The target is a tetratricopeptide repeat-containing protein from Parapedobacter, possibly just one domain of it. Its site is largely helical, with exposed hydrophobic side chains bordered by charged and polar ones.

Target sequence: MAKKKIATSTRMEEARQLEKAGKHAEALKLYRTLTRGKRLNADAYNRMMVILRKQKQYKTELEVIRRAIAAAEAAEAANRKAIGERDRDSAALSRKLADSLGLLNDEGLPVYEDPQVTAWRKREAVVEKRIRSAGSRR

The starting design is a 64-residue minibinder: SEKKLNKLVGKAKGLSEKEKNYLRNMIRAVAESGNPEAIEIMKQLMKQLGLAYLIPEFEALVAE

This is the structural model for those sequences.
């Protein structure tokens, strides 16, 4: 439905307009609100990271990156739990599927990582290194 | 394609948003793998979830 698409776009667009206007604190506040929805909003997290990177607020950027990763891991765990709780046959097929794809860890638990999360882990390492190189401003 | 995957998942009746997210992620993983065993298990899971009507769309997606 065009209305659903427009409403989501309107809230993100408002935040982007604040960002373009140089109202970074207001934009960050709105993006943070957009990260609290039911669905993981990777775009909002990414815009926050860009703003903080440009402002050289590396410690704050690192905190946002870590929150994004934790939110994605929690969402994935919740998704697996929802299927597993549906019924025994669905749970068994879900585990069998993960096994066939090589997505079980040494404990027999599913591990799936969205490429977006992989990119965030790479950025996390870069930001950590930059903080260390800048002489430990904590 | 991701667009076709989202369209397929959007047609999944009787699933919560979390269940739809699981479905999207697993179909993506199955399609990327090309593993015939995983494809068959995915069809069995879709049937168990009441989504047999979407199996033709899934088959078309993995054939890409």
């Amino acid at each position: 439905m065009a209305k659903k698409k427009i409403a989501t776009s309107t809230r993100m667009e408002e935040a982007r307009q604040l960002e373009k206007a140089g109202k970074h604190a207001e934009a960050l506040k709105l993006y943070r609100t957009l990260t609290r929805g039911k669905r993981l909003n990777a775009d909002a997290y990414n815009r926050m990271m860009v703003i903080l990177r440009k402002q050289k607020q590396y410690k704050t950027e690192l905190e946002v990156i870590r929150r994004a990763i934790a939110a994605a891991e929690a969402a994935e765990a919740a998704n697996r739990k929802a299927i597993g709780e549906r019924d025994r046959d669905s749970a068994a097929l879900s585990r069998k599927l993960a096994d066939s794809l090589g997505l079980l860890n040494d404990e027999g638990l599913p591990v799936y990582e969205d490429p977006q999360v992989t990119a965030w882990r790479k950025r996390e390492a870069v930001v950590e290194k930059r903080i260390r190189s800048a002489g430990s401003r904590r | 394609s991701e667009k076709k995957l989202n369209k397929l998942v959007g047609k999944a009746k009787g699933l919560s948003e979390k269940e739809k997210n699981y479905l999207r992620n697993m179909i993506r993983a199955v399609a990327e793998s090309g593993n015939p065993e995983a494809i068959e298990i995915m069809k069995q899971l879709m049937k168990q979830l009441g989504l047999a009507y979407l199996i033709p769309e899934f088959e078309a997606l993995v054939a890409e």

All structures and binding effects here are computed, and none comes from an experiment.

The binder's second and third helices lie against target I83, L93, L97, L101 and Y112, with target R39 and R86 nearby. Each step makes one or more swaps in the template, the best design so far, and is judged against it.

## Step 1: L15P, E19A and R28G

The predicted effect of L15P, E19A and R28G is negative. Binder E19 in helix 2 forms a salt bridge with target R86, and binder R28 a hydrogen bond with target Y112; both vanish, as does the backbone bond from binder G14 to R86. Loop position 15 only grazes R86 either way. The lost polar links probably matter, though no swap is isolated.

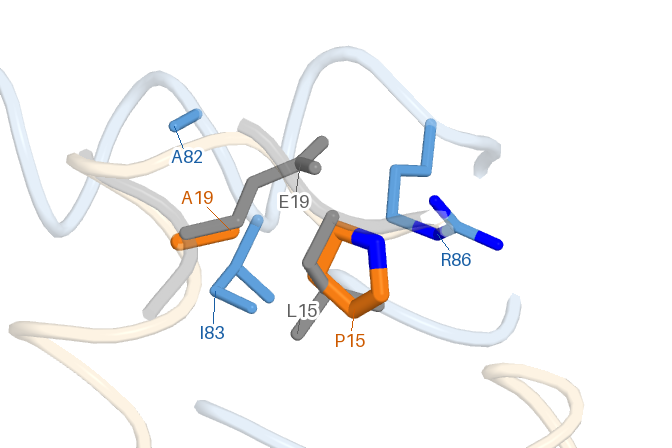
E19A and L15P beside target A82, I83 and R86, with old side chains gray, new ones orange and target residues blue. These views use one predicted model apiece and draw its polar contacts as dashes; the discussion ignores those that don't recur across predictions.

## Step 2: N25D

N25D leaves predicted binding essentially unchanged. In helix 2, aspartate still rests on target Y112 but cannot donate asparagine's hydrogen bond to target E76. That bond appears dispensable, and the template stays.

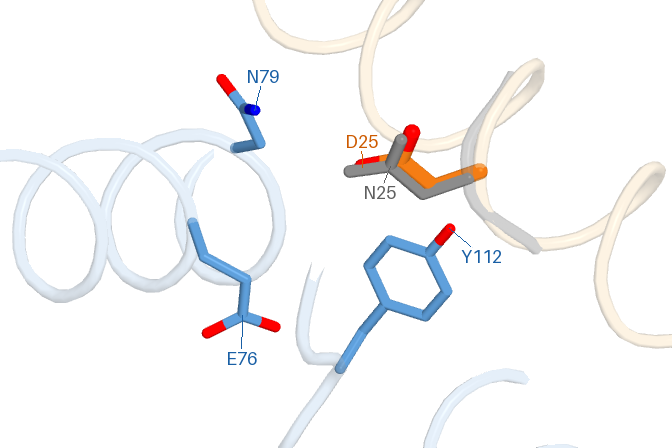
N25D with target E76, N79 and Y112.

## Step 3: E19Y, M26Y and N35V

With E19Y, M26Y and N35V, the design ranks far lower. Binder Y26 in helix 2 reaches beyond target L97 to A98, L101, L103 and Y112. However, binder Y19 cannot form the salt bridge to target R86, and V35 loses the binder loop's hydrogen bond to the target S100 backbone. Wider packing seems not to compensate, or the ring may itself crowd the interface.

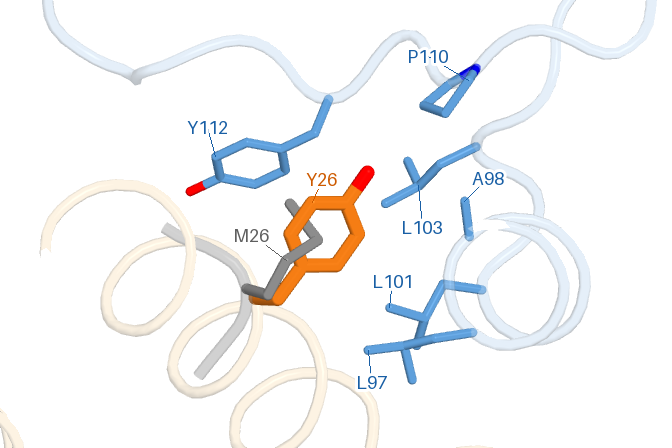
M26Y among target L97, A98, L101, L103 and Y112.

## Step 4: E17V and R24Q

E17V with R24Q ranks about level with the template and is not kept. These helix 2 swaps remove both a salt bridge to target R39 and a positive charge near it. The changes could cancel, or both could be minor.

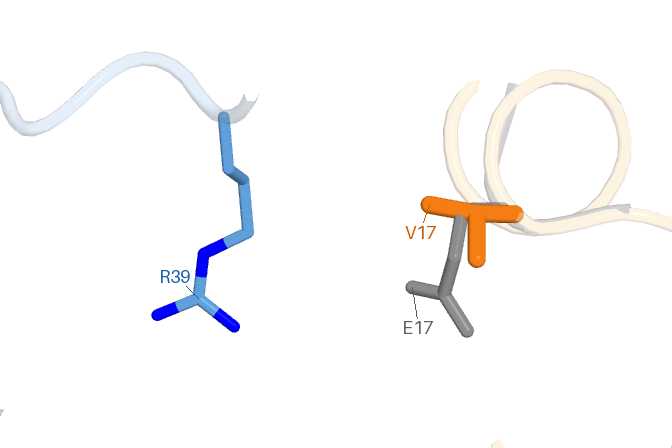
E17V near target R39.

## Step 5: R24Q

R24Q alone has a neutral predicted effect and is also set aside. Glutamine removes the like charge near target R39 and finds no lasting partner. This suggests that both changes in step 4 are minor.

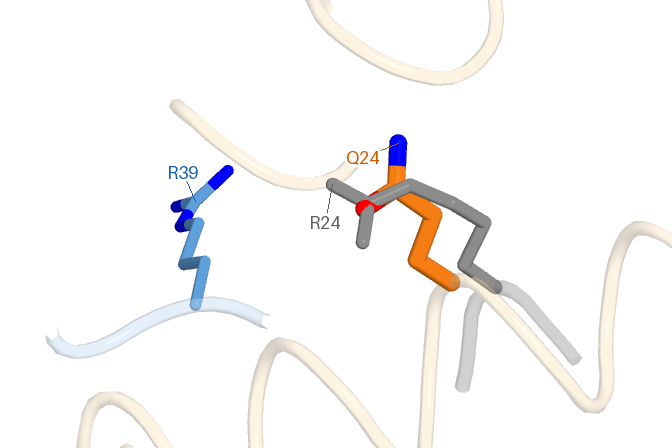
R24Q near target R39.

## Step 6: M26I

Predicted binding is improved by M26I, which enters the template. Isoleucine retains methionine's contact with target L97 and adds target Y112. Binder Y22 also reaches Y112, while binder N25 trades its bond to target E76 for one to the Y112 backbone. A compact, branched side chain plausibly seats helix 2 better on this hydrophobic patch.

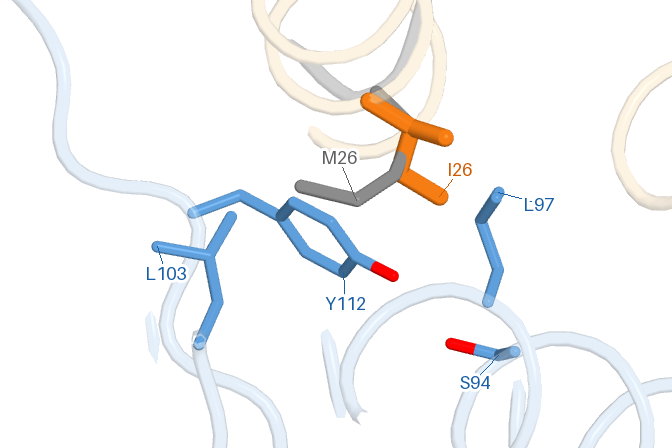
M26I with target S94, L97, L103 and Y112.

## Step 7: K4S and I41L

K4S and I41L together rank higher, and both are carried forward. Position 4, in helix 1, has no lasting target contact before or after. In helix 3, leucine meets target K96 and L97 just as isoleucine does. Leucine generally suits helices better, but the contacts do not explain the gain.

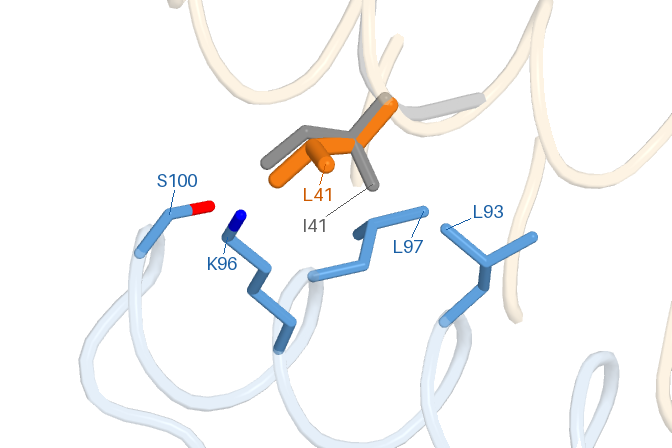
I41L with target L93, K96, L97 and S100.

## Step 8: E37I and L49E

E37I and L49E reduce predicted binding. Both sit in helix 3, where isoleucine loosens the contact with target S100. Glutamate replaces a lightly touching leucine, forming a salt bridge with target R86 and hydrogen bonds to target S90 and the G84 backbone. Yet binder G14 loses its bond to R86, so the new links may come at the expense of existing ones.

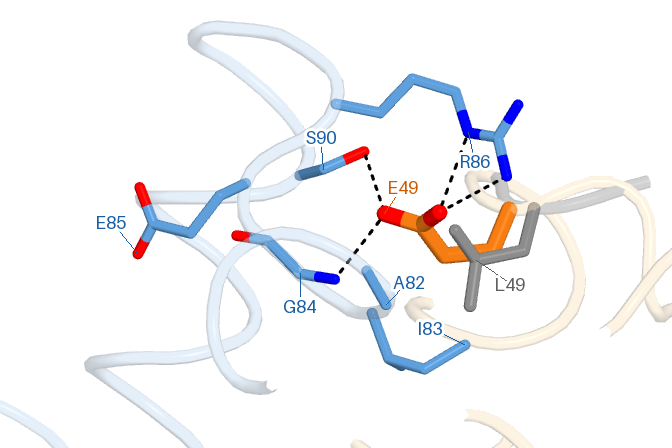
L49E with target I83, G84, R86 and S90.

## Step 9: L15F, E17P and Q48E

The combination of L15F, E17P and Q48E ranks lower. Phenylalanine extends the binder loop onto target I83 and R86, while position 17 has no stable contact either way. In helix 3, glutamate gives up glutamine's hydrogen bond to target D87 and brings negative charge near target D87 and D89. That repulsion, or proline's constraint on helix 2, could be responsible.

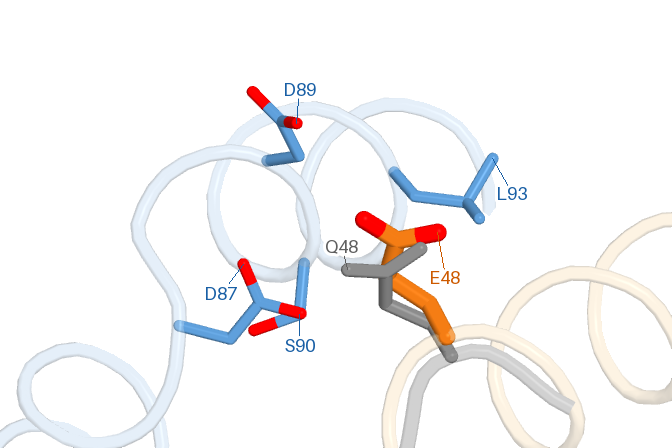
Q48E with target D87, D89, S90 and L93.

## Step 10: L15F, K18D and Q48E

For L15F, K18D and Q48E, the predicted effect is positive, and all three join the template. Binder F15 again covers target I83 and R86, and binder E48 still faces like charges. Position 18 in helix 2 moves from target N79 to a salt bridge with target R39, and binder N21 and N25 gain hydrogen bonds to target D114.

Only positions 17 and 18 differ from step 9, so the reversal comes from adding K18D, omitting E17P, or both.

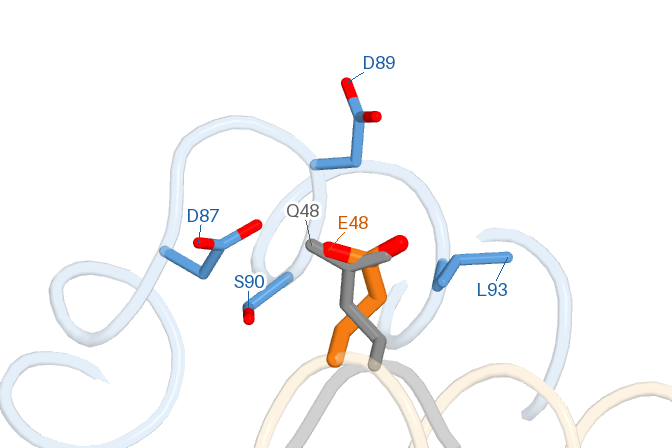
Q48E beside target D87, D89, S90 and L93.

## Step 11: D18Y and L23V

D18Y with L23V ranks far lower, and no reliable bound arrangement emerges. In the template, binder D18 pairs with target R39, and binder L23 in helix 2 touches target I83. A bulky ring may fit poorly at the first position, or valine fall short at the second.

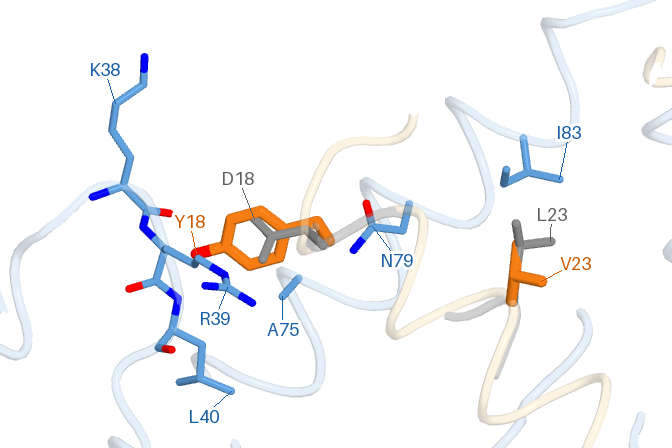
D18Y and L23V laid onto the template's pose, near target R39, N79 and I83.

## Step 12: E19K and I26A

Predicted binding is sharply reduced by E19K and I26A, and the binder's placement becomes uncertain. Lysine reverses the charge that pairs with target R86, while alanine removes most of the side chain resting on target Y112. Either could account for the drop.

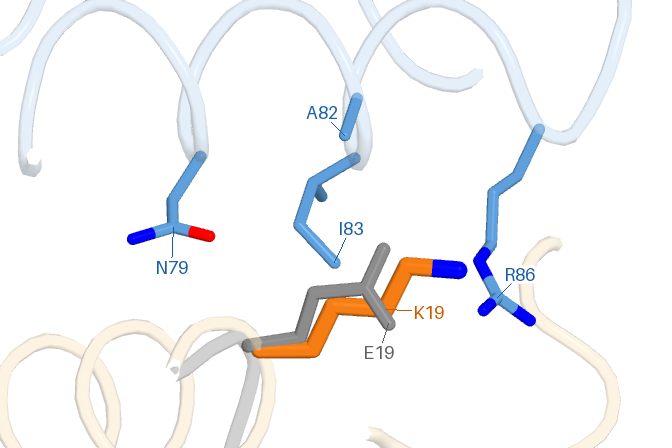
E19K laid onto the template's pose, near target I83 and R86.

## Step 13: A29S

A29S makes little difference to predicted binding and is not adopted. Serine in helix 2 lies against target Y112 as alanine does, suggesting that a small side chain suffices even with a hydroxyl.

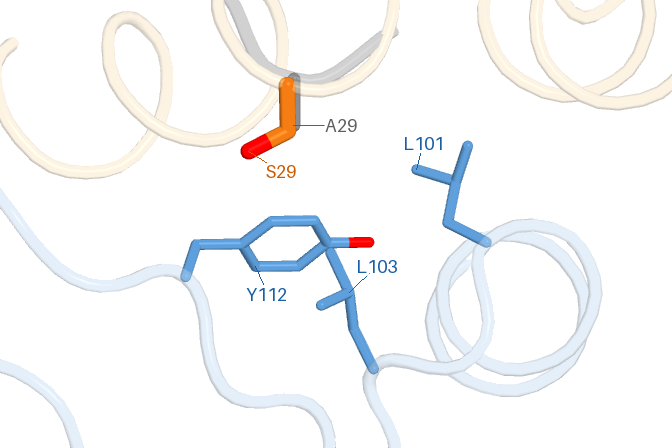
A29S with target L101, L103 and Y112.

## Step 14: D18Q

With D18Q, the ranking holds roughly steady, and the template retains aspartate. Glutamine stays against target R39 without a salt bridge. That bridge is therefore unlikely to explain step 10 by itself; removing lysine's positive charge may matter more.

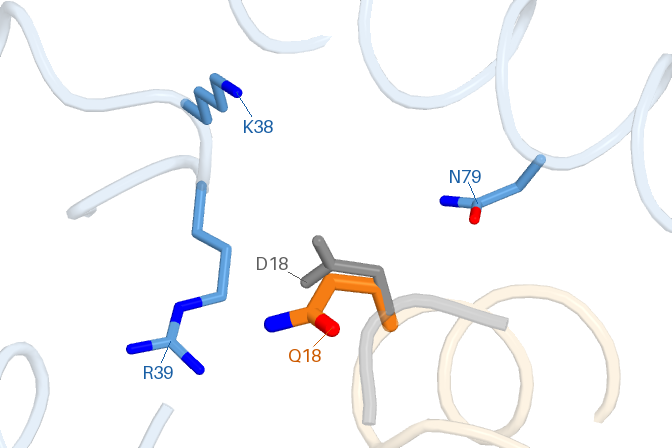
D18Q with target K38, R39 and N79.

## Step 15: L23R, R28L and A38G

L23R, R28L and A38G have a strongly negative predicted effect, leaving no dependable model of the complex. The original residues touch target I83, P115 and L101, respectively. Arginine brings charge to a hydrophobic contact, leucine shortens the reach toward P115, and glycine may loosen helix 3. Their shares cannot be separated.

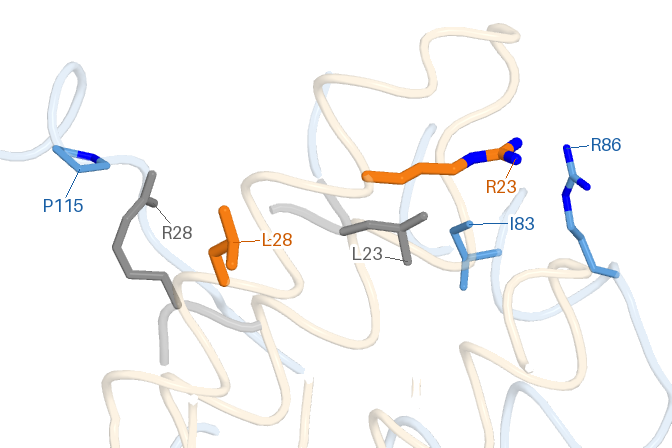
L23R and R28L laid onto the template's pose, near target I83, R86 and P115.

## Step 16: E19Y and R28I

The design carrying E19Y and R28I ranks far lower and cannot be placed with confidence. Tyrosine removes the charge paired with target R86, and isoleucine replaces the long side chain touching target P115. Every variant lacking binder E19 ranks lower, which suggests its salt bridge matters, although each carries other swaps.

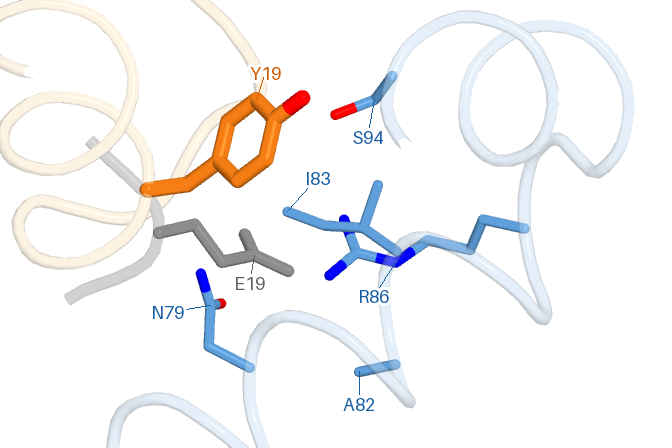
E19Y with target N79, A82, I83 and R86.

## Step 17: G14Q and A38T

G14Q and A38T greatly reduce predicted binding, and the bound position is unresolved. Binder G14 bonds to target R86 through its backbone, perhaps in a loop shape that favors glycine. Binder A38 sits against target L101, where branched threonine may not fit.

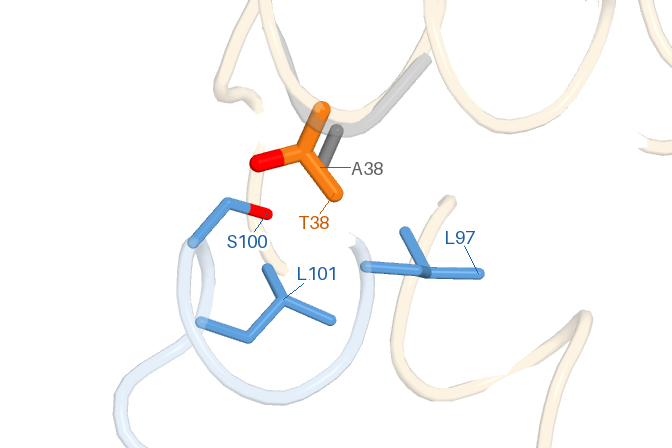
A38T laid onto the template's pose, near target L97, S100 and L101.

## Step 18: I26F, E48N and L49V

Together, I26F, E48N and L49V rank far lower. Phenylalanine adds target L97 and A98 to the Y112 contact, and asparagine replaces repulsion with hydrogen bonds to target D87 and S90. However, valine loses target I83, as does binder F15, and the D18 salt bridge and N21 hydrogen bond from the binder also disappear. Local gains may be shifting the wider interface out of register.

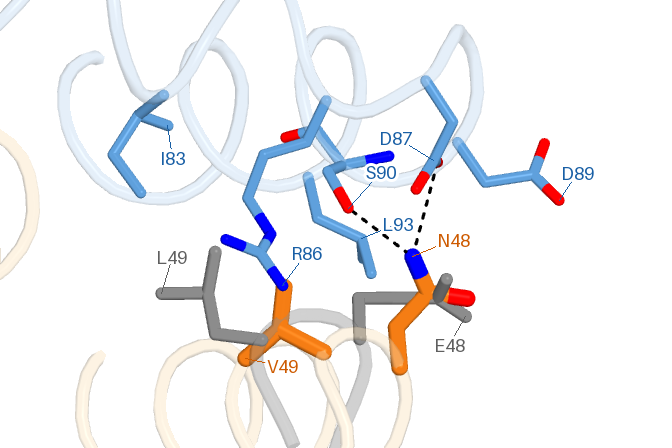
E48N and L49V with target I83, R86, D87, S90 and L93.

## Step 19: D18E and N25T

The predicted effect of D18E and N25T is strongly negative. Glutamate preserves the salt bridge to target R39 and adds a backbone hydrogen bond with target N79. Threonine still touches target D114, but the hydrogen bonds to it from binder positions 25 and 21 are both lost. That loss is a plausible cause, though neither swap is tested alone here.

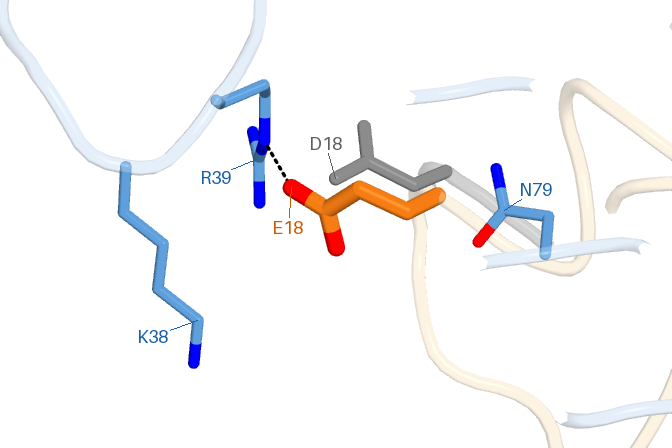
D18E with target K38, R39 and N79.

## What the target wants

The best design is the template from step 10, carrying K4S, L15F, K18D, M26I, I41L and Q48E. It ranks far higher than the start, and its interface is predicted with confidence.

Final sequence: SEKSLNKLVGKAKGFSEDEKNYLRNIIRAVAESGNPEAIELMKQLMKELGLAYLIPEFEALVAE

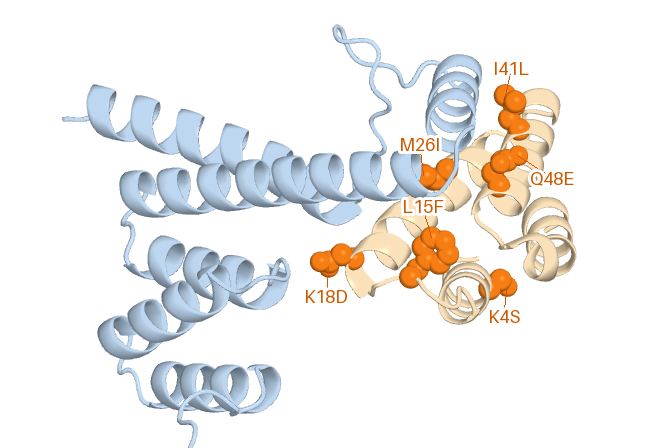
The final complex, with the target pale blue, the binder pale orange and side chains that differ from the start as orange spheres.

The predictions favor a broad hydrophobic face. Binder F15, Y22, L23 and L49 surround target I83; binder V30, L41, M42 and L45 cover target L93 and L97; and small binder residues at 29 and 38 meet target Y112 and L101. Isoleucine at binder position 26, against Y112, is the only improvement traced to a single swap.

Around that face, they favor binder G14 and an acidic E19 at target R86, and amide side chains at binder 21 and 25 for target D114. Aspartate and glutamine serve about equally at binder 18, beside target R39. Binder E48 is tolerated near the target's aspartates, but is not shown to help.

Changes to avoid, on the evidence of combined swaps, include removing the acid at binder 19, putting a ring or alanine at 26, and replacing L23, R28, A38 or L49. Added contacts do not reliably improve predicted binding when established ones are lost.